Side-chain recognition in a minibinder against a beta-hydroxyacyl-ACP dehydratase

The target is a beta-hydroxyacyl-ACP dehydratase from Pseudoalteromonas, or possibly one domain of it: MNFESFKFLQRIDVSDRQTKQLKSVIEIPNQSPILDEHFPGFAIVPGVLLIEMMAQSAGNLVLYKSDFSHMAILAAVSHSKFVNYVVPGDKLTCEVELLSFSRGFALCEAQIFKDNNMVASAELRMKVVDFFNEQVKSAVVSNFKAIANTLQPAL

The starting design is a minibinder of 69 residues: GEKSFEFFVDENITKEEIKEIIKALYKGEGDVKLLFDFDDKKTGSEYLFLLLRALAEMSPEELKELLKD

This is the structural model for those sequences.
Amino acid sequence: MNFESFKFLQRIDVSDRQTKQLKSVIEIPNQSPILDEHFPGFAIVPGVLLIEMMAQSAGNLVLYKSDFSHMAILAAVSHSKFVNYVVPGDKLTCEVELLSFSRGFALCEAQIFKDNNMVASAELRMKVVDFFNEQVKSAVVSNFKAIANTLQPAL
Amino acid sequence: GEKSFEFFVDENITKEEIKEIIKALYKGEGDVKLLFDFDDKKTGSEYLFLLLRALAEMSPEELKELLKD
Repeated sequence: MNFESFKFLQRIDVSDRQTKQLKSVIEIPNQSPILDEHFPGFAIVPGVLLIEMMAQSAGNLVLYKSDFSHMAILAAVSHSKFVNYVVPGDKLTCEVELLSFSRGFALCEAQIFKDNNMVASAELRMKVVDFFNEQVKSAVVSNFKAIANTLQPAL
Repeated sequence: GEKSFEFFVDENITKEEIKEIIKALYKGEGDVKLLFDFDDKKTGSEYLFLLLRALAEMSPEELKELLKD
């Protein structure tokens, strides 16, 4: 299992007091077993992986919005677009906006940027669920806290 | 107008369906919708990893053939 190759979120900024928006900083490693083995000489980050980065970012927004009482799992992706290639070594930002949060679902809009140019976007439907167990909760919350830069929204 | 691609993704998804999803995502020729079966067996992220593994198992020749159009 190559868990380490899927851990791209380096920093999360949450600054909205209502917690409707989240920004992630993503760094694509210069080398990755997945990227090196499948695209030798043409290392392009797969769109499936960009979707996962958007989903992880949206999941962290739900986690924060719920005050760490619930987590989210990806239920649907729609309106996905990939307008520019992403390559190893790229530094990206992912911006997520919460469009609605009701009835056990969060609808999010996500966009990934490279140097202020959009490279991907999608609408994500996240199912809001209880943590599967205390070990999962601890891991998810620890990871959030390890990468979160909780900018003081107003003291 | 622009084509819409809708895929229902469940645990019985075939390799041919996976290839069609990857093709649609890589070509970007339309609006792609993925609807995951999340009846408590797999999450959408687990299905994305399944697609990523399928992509990872393609040879450069297979990928070139898939995308040549």

The site on the target comprises a strand region running from Ile73 to Phe82, a helix bearing Val48, Ile51 and Glu52, and loops that include Phe3, Ile34, His38, Phe39 and Pro46. The binder pairs its second strand with the target strand and lays its helices against the neighboring helix and loops. Every structure and effect described here is computed, and no binding has been measured. Each mutant is made from the working design, the best so far, and compared with it.

The first mutant combines F36I and S45M. The binder's Phe36 rests against target residues Leu74 to Val77, pairing its backbone with Ala75, while its Ser45 hydrogen-bonds to the target's Glu52. In this variant, predicted recognition of the target is poorer, and the pair is set aside. No reliable bound arrangement emerges. Losing either the broad aromatic face or the hydroxyl could be responsible, and the two effects cannot be separated.

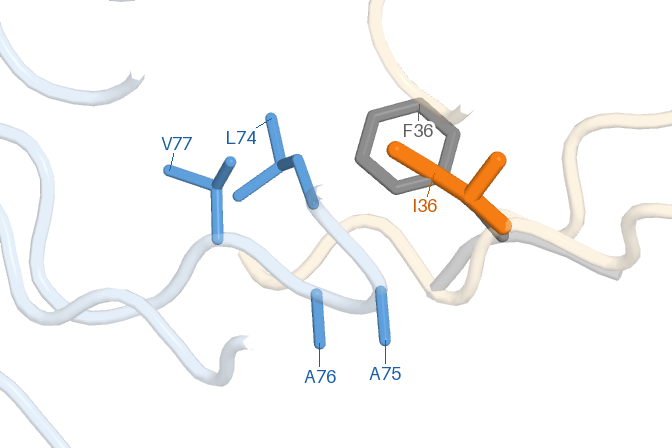
The F36I replacement beside target residues Leu74 to Val77, with the old side chain gray, the new one orange and the target's residues blue. The close-ups each come from a single predicted structure, whose polar contacts are dashed; the discussion ignores those that don't recur across predictions.

The replacement L34I alters a residue of the binder's second strand that meets the target's Val77 through both backbone and side chain. In its presence, modelled binding appears unaffected, and leucine stays. Isoleucine keeps the backbone hydrogen bond but gives up the side-chain contact, which suggests that this contact is dispensable when a similar hydrocarbon fills the position.

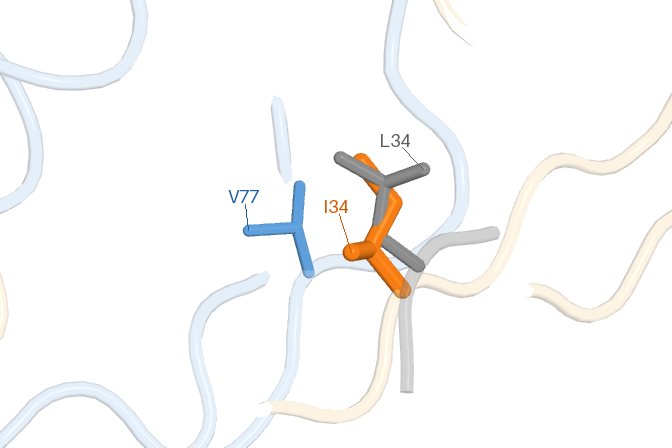
The L34I replacement beside the target's Val77.

On the same strand, V32I enlarges a binder residue whose backbone hydrogen-bonds to the target's Ser80. Grafting it onto the working design leaves the predicted grip unchanged, so valine is retained. Isoleucine adds backbone pairing with Ser80 and reaches the target's Phe82. There seems to be room for another carbon, but little reward for it.

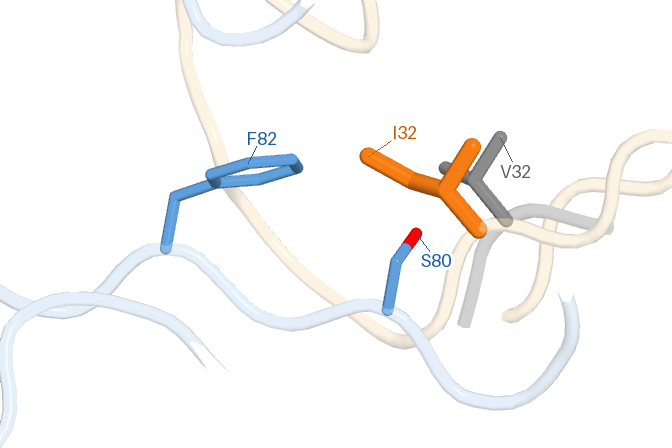
The V32I replacement with the target's Ser80 and Phe82.

In the binder's second helix, A56E replaces an alanine that touches the target's His38 and bonds to it through the backbone. After this change, the binder is expected to hold on about as tightly as the working design does, and glutamate is not adopted. It still lies against His38, but the hydrogen bond is gone and the carboxylate finds no steady polar partner.

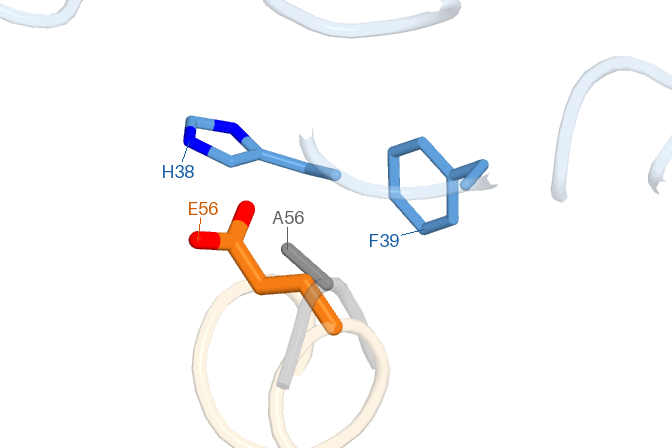
The A56E replacement near the target's His38 and Phe39.

The mutant L35N changes a binder strand residue that only grazes the target's Ala75 and Ala76. Computed recognition of the target is intact, and the working design stays as it is. Asparagine makes the same faint contact. Side chains alternate between the faces of a strand, and this one probably points away from the main packing surface.

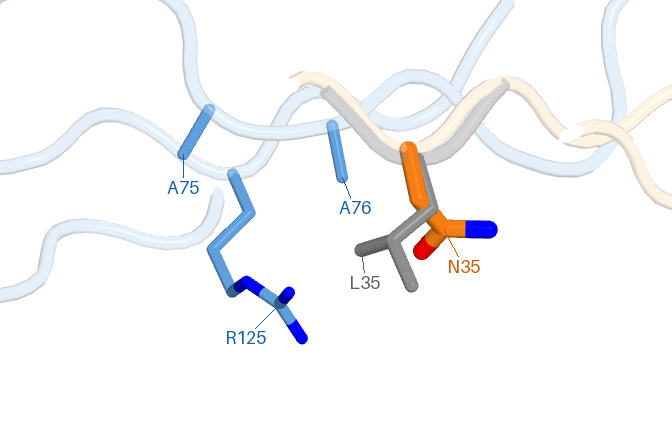
The L35N replacement near the target's Ala75, Ala76 and Arg125.

With D31Q, the binder exchanges an aspartate that lies against the target's His79 and hydrogen-bonds to both its side chain and its backbone. Predicted binding appears diminished, and aspartate is kept. The mutant cannot be placed on the target with confidence. Glutamine is longer and uncharged, so it may lack the geometry or the charge that suits this histidine.

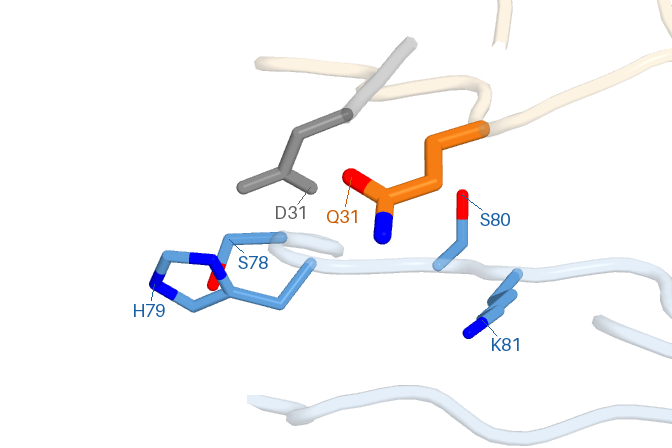
The D31Q replacement beside target residues Ser78 to Lys81, including His79.

Another mutant pairs F38L with L52H. The binder's Phe38, in a loop, contacts the target's Ala75 and Lys127, and its Leu52, in the second helix, contacts the target's Phe6, Ile34 and Pro46. Grafting both onto the working design greatly improves its predicted grip, and this mutant becomes the working design. Leu38 keeps the old contacts and adds the target's Ile73. His52 sits among the target's Phe3, Ile34, Val48 and Leu49, with hydrogen bonds to Glu37 and the Ile34 backbone. The binder's Thr43 also gains a bond to the target's Glu4. A ring that can both pack and hydrogen-bond plausibly suits this partly polar hollow, although this mutant cannot divide the credit between the replacements.

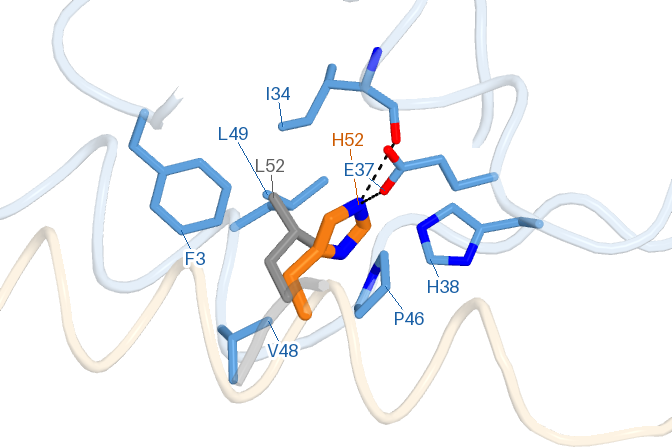
The L52H replacement among the target's Phe3, Ile34, Glu37, Val48 and Leu49.

In the binder's third helix, L63F replaces a leucine that leans on the target's Phe39. Afterwards, the binder is modelled to hold on about as tightly as the working design does, and the change is not carried forward. The new ring touches the target's Phe39 and Phe42, and contacts shift around the binder's Tyr26 and Val32, with no evident net benefit.

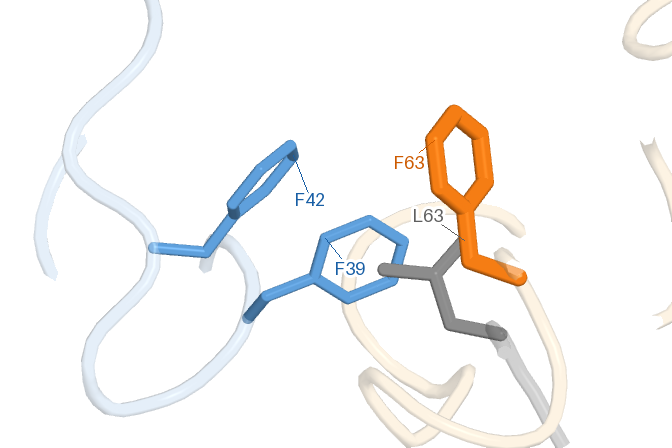
The L63F replacement with the target's Phe39 and Phe42.

The replacement E11D shortens a binder loop residue that has no lasting contact with the target. In this variant, predicted recognition is intact, and glutamate remains. Aspartate makes no steady contact either, and a change that conserves charge away from the interface probably has little to disturb.

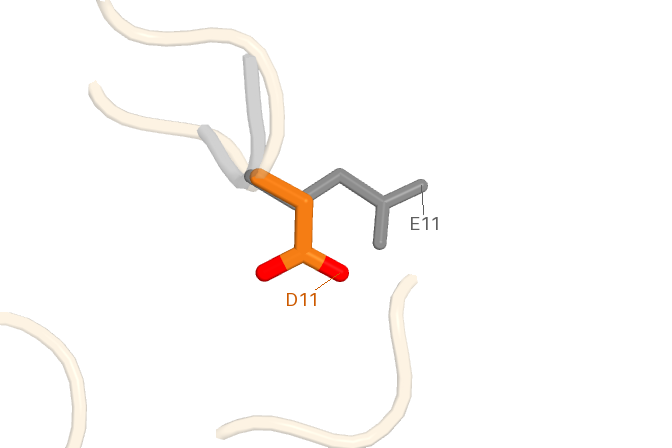
The E11D replacement, with no target residue near enough to be drawn.

The mutant L25A trims a leucine in the binder's first helix that nestles against the target's Ile51 and Phe82. In its presence, computed binding appears sharply diminished, and leucine is retained. No dependable complex is obtained. A methyl group probably cannot span the gap to these nonpolar residues, leaving a void where the target's helix and strand meet.

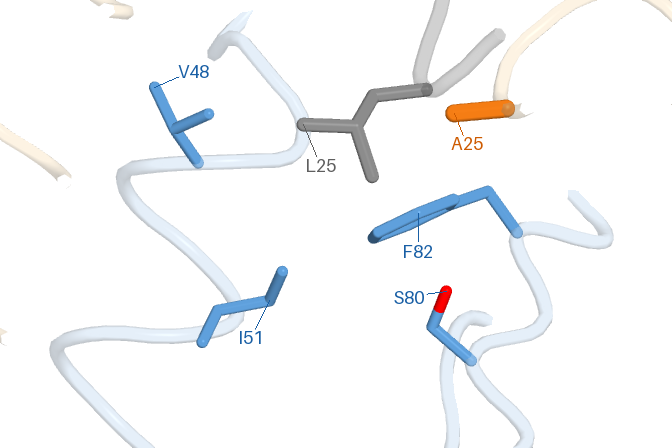
The L25A replacement near the target's Val48, Ile51 and Phe82.

The reversion H52L removes the binder's histidine from among the target's Phe3, Ile34, Val48 and Leu49, along with its bonds to Glu37 and the Ile34 backbone, while Leu38 stays in place. This loosens the predicted grip of the working design, which keeps His52. Leucine touches only the target's Pro46, and the bond from the binder's Thr43 to the target's Glu4 disappears. Histidine therefore appears to contribute in its own right, likely by combining packing with polar bonds.

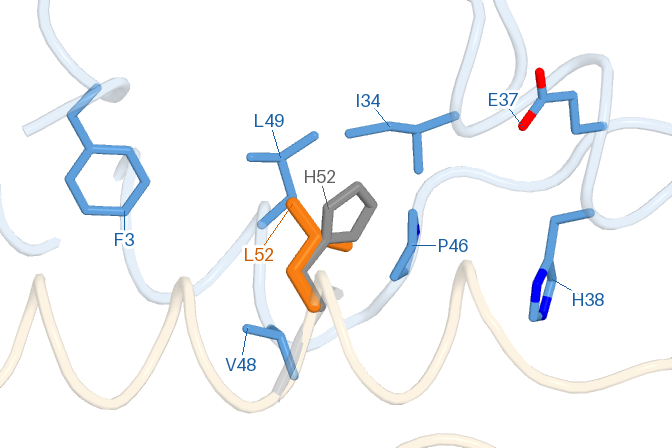
The H52L replacement among the target's Phe3, Ile34, Glu37, Pro46, Val48 and Leu49.

The replacement L48N concerns a leucine of the binder's second helix that is surrounded by the target's Phe3, Val48, Ile51, Glu52 and Leu74. After it, the binder is expected to hold on far more loosely than the working design does, and the mutant is dropped. Its position on the target becomes uncertain. An amide in this largely nonpolar pocket would probably give up water without finding adequate partners.

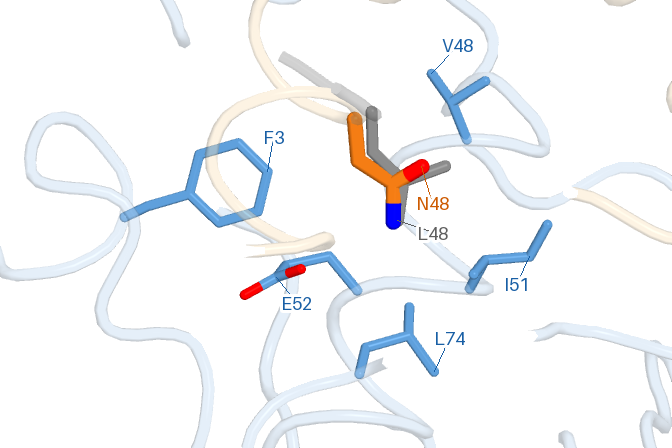
The L48N replacement amid the target's Phe3, Val48, Ile51, Glu52 and Leu74.

With L34A, the binder is altered at a residue whose only steady target contact is now the backbone bond to Val77. Predicted recognition is much poorer, so leucine stays. No trustworthy binding mode is found. The contacts do not explain this, since alanine has the same backbone. Given that isoleucine was tolerated, nonpolar bulk here may support the binder's own fold and keep its strand in position.

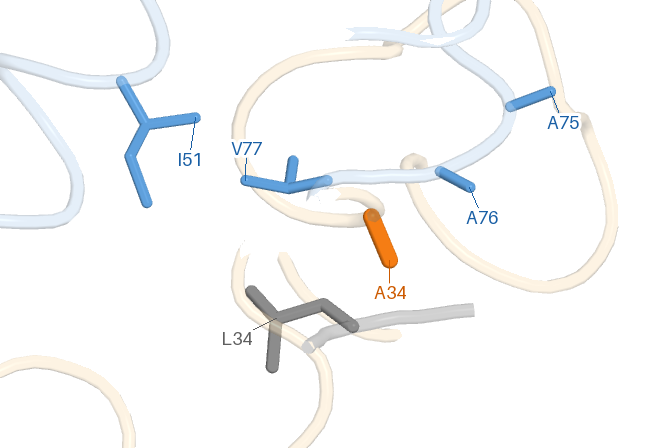
The L34A replacement laid onto the working design's pose, near the target's Ile51, Ala75, Ala76 and Val77.

The mutant A56Q revisits the binder's Ala56, which now touches the target's Glu37. In the presence of glutamine, modelled binding appears enhanced, and the replacement joins the working design. Gln56 hydrogen-bonds to the backbone of the target's Pro33, and the binder's His52 gains contact with the target's Pro46. An amide can donate a hydrogen bond to a backbone carbonyl, which neither alanine's methyl nor glutamate's carboxylate can do. That may explain the difference, though glutamate was tried before His52 and Leu38 were present.

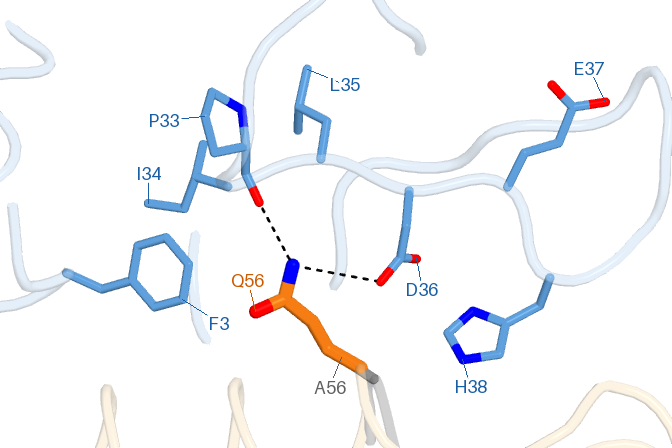
The A56Q replacement beside target residues Pro33 to His38.

The replacements F49Y and L51N are made together in the binder's second helix, where Phe49 contacts the target's Phe3 and Leu51 contacts the target's Val48. Grafting them onto the working design severely loosens its predicted grip, and neither is kept. The complex can no longer be modelled with confidence. Both bring polar groups to nonpolar contacts, a plausible cost, but neither can be singled out.

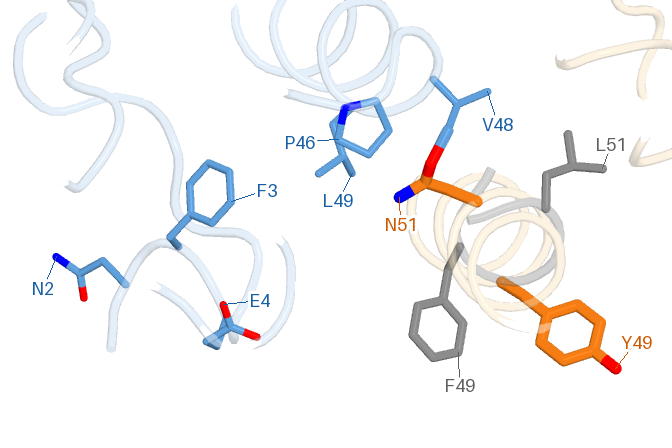
The F49Y and L51N replacements near the target's Phe3, Pro46, Val48 and Leu49.

The replacement L63F is tried again, now with Gln56 present and the binder's Leu63 still resting on the target's Phe39. After it, the binder is predicted to hold on more tightly than the working design does, and the change is adopted. Phe63 lies against the target's His38 and Phe39. The binder's Leu25 gains the target's Gly47 and Val48, and its Tyr26 gains Ile44, while its His52 loses the bond to the target's Ile34 backbone. Since the same replacement was neutral earlier, its value seems to depend on context, perhaps on how Gln56 seats the binder against this loop.

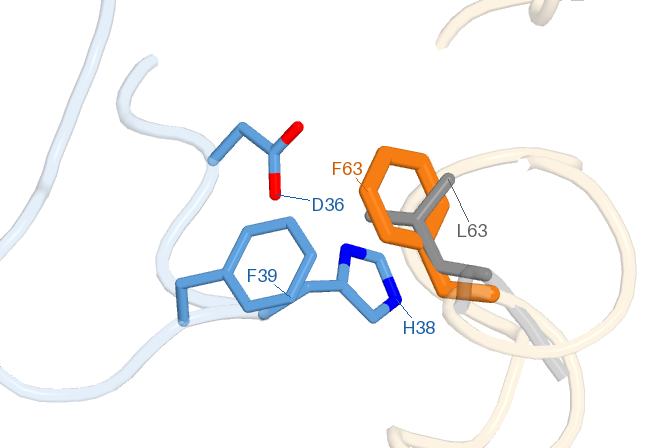
The L63F replacement near the target's Asp36, His38 and Phe39.

The best design overall carries F38L, L52H, A56Q and L63F. Its interface is modelled with confidence, and its predicted binding is far better than that of the starting design: GEKSFEFFVDENITKEEIKEIIKALYKGEGDVKLLFDLDDKKTGSEYLFLLHRALQEMSPEEFKELLKD

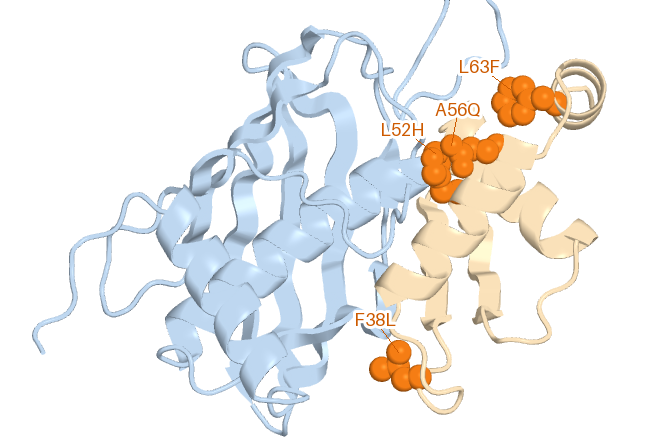
The whole final complex, with the target pale blue, the binder pale orange and the side chains that differ from the start as orange spheres.

Against this target, the predictions favor backbone pairing with Ala75, Val77 and Ser80, backed by substantial nonpolar side chains. The binder's Leu25 covers the target's Ile51 and Phe82, and its Leu48 fills the pocket formed by the target's Val48, Ile51 and Leu74. Binder position 34 appears to need the bulk of leucine or isoleucine. Alanine at 25 or 34 and asparagine at 48 are best avoided. The binder's Phe36, Ser45, Phe49 and Leu51 are also worth preserving, although they were changed only in pairs, and Leu38 is supported only as the companion of His52.

Around this core, the predictions favor well-placed polar groups: aspartate at binder position 31 for the target's His79, and histidine at 52 and glutamine at 56, both of which finally bond to the backbone of the target's Pro33. In that setting, phenylalanine at binder position 63 suits the target's His38 and Phe39. Binder positions 11, 32 and 35 accept the modest changes tried, with no predicted gain.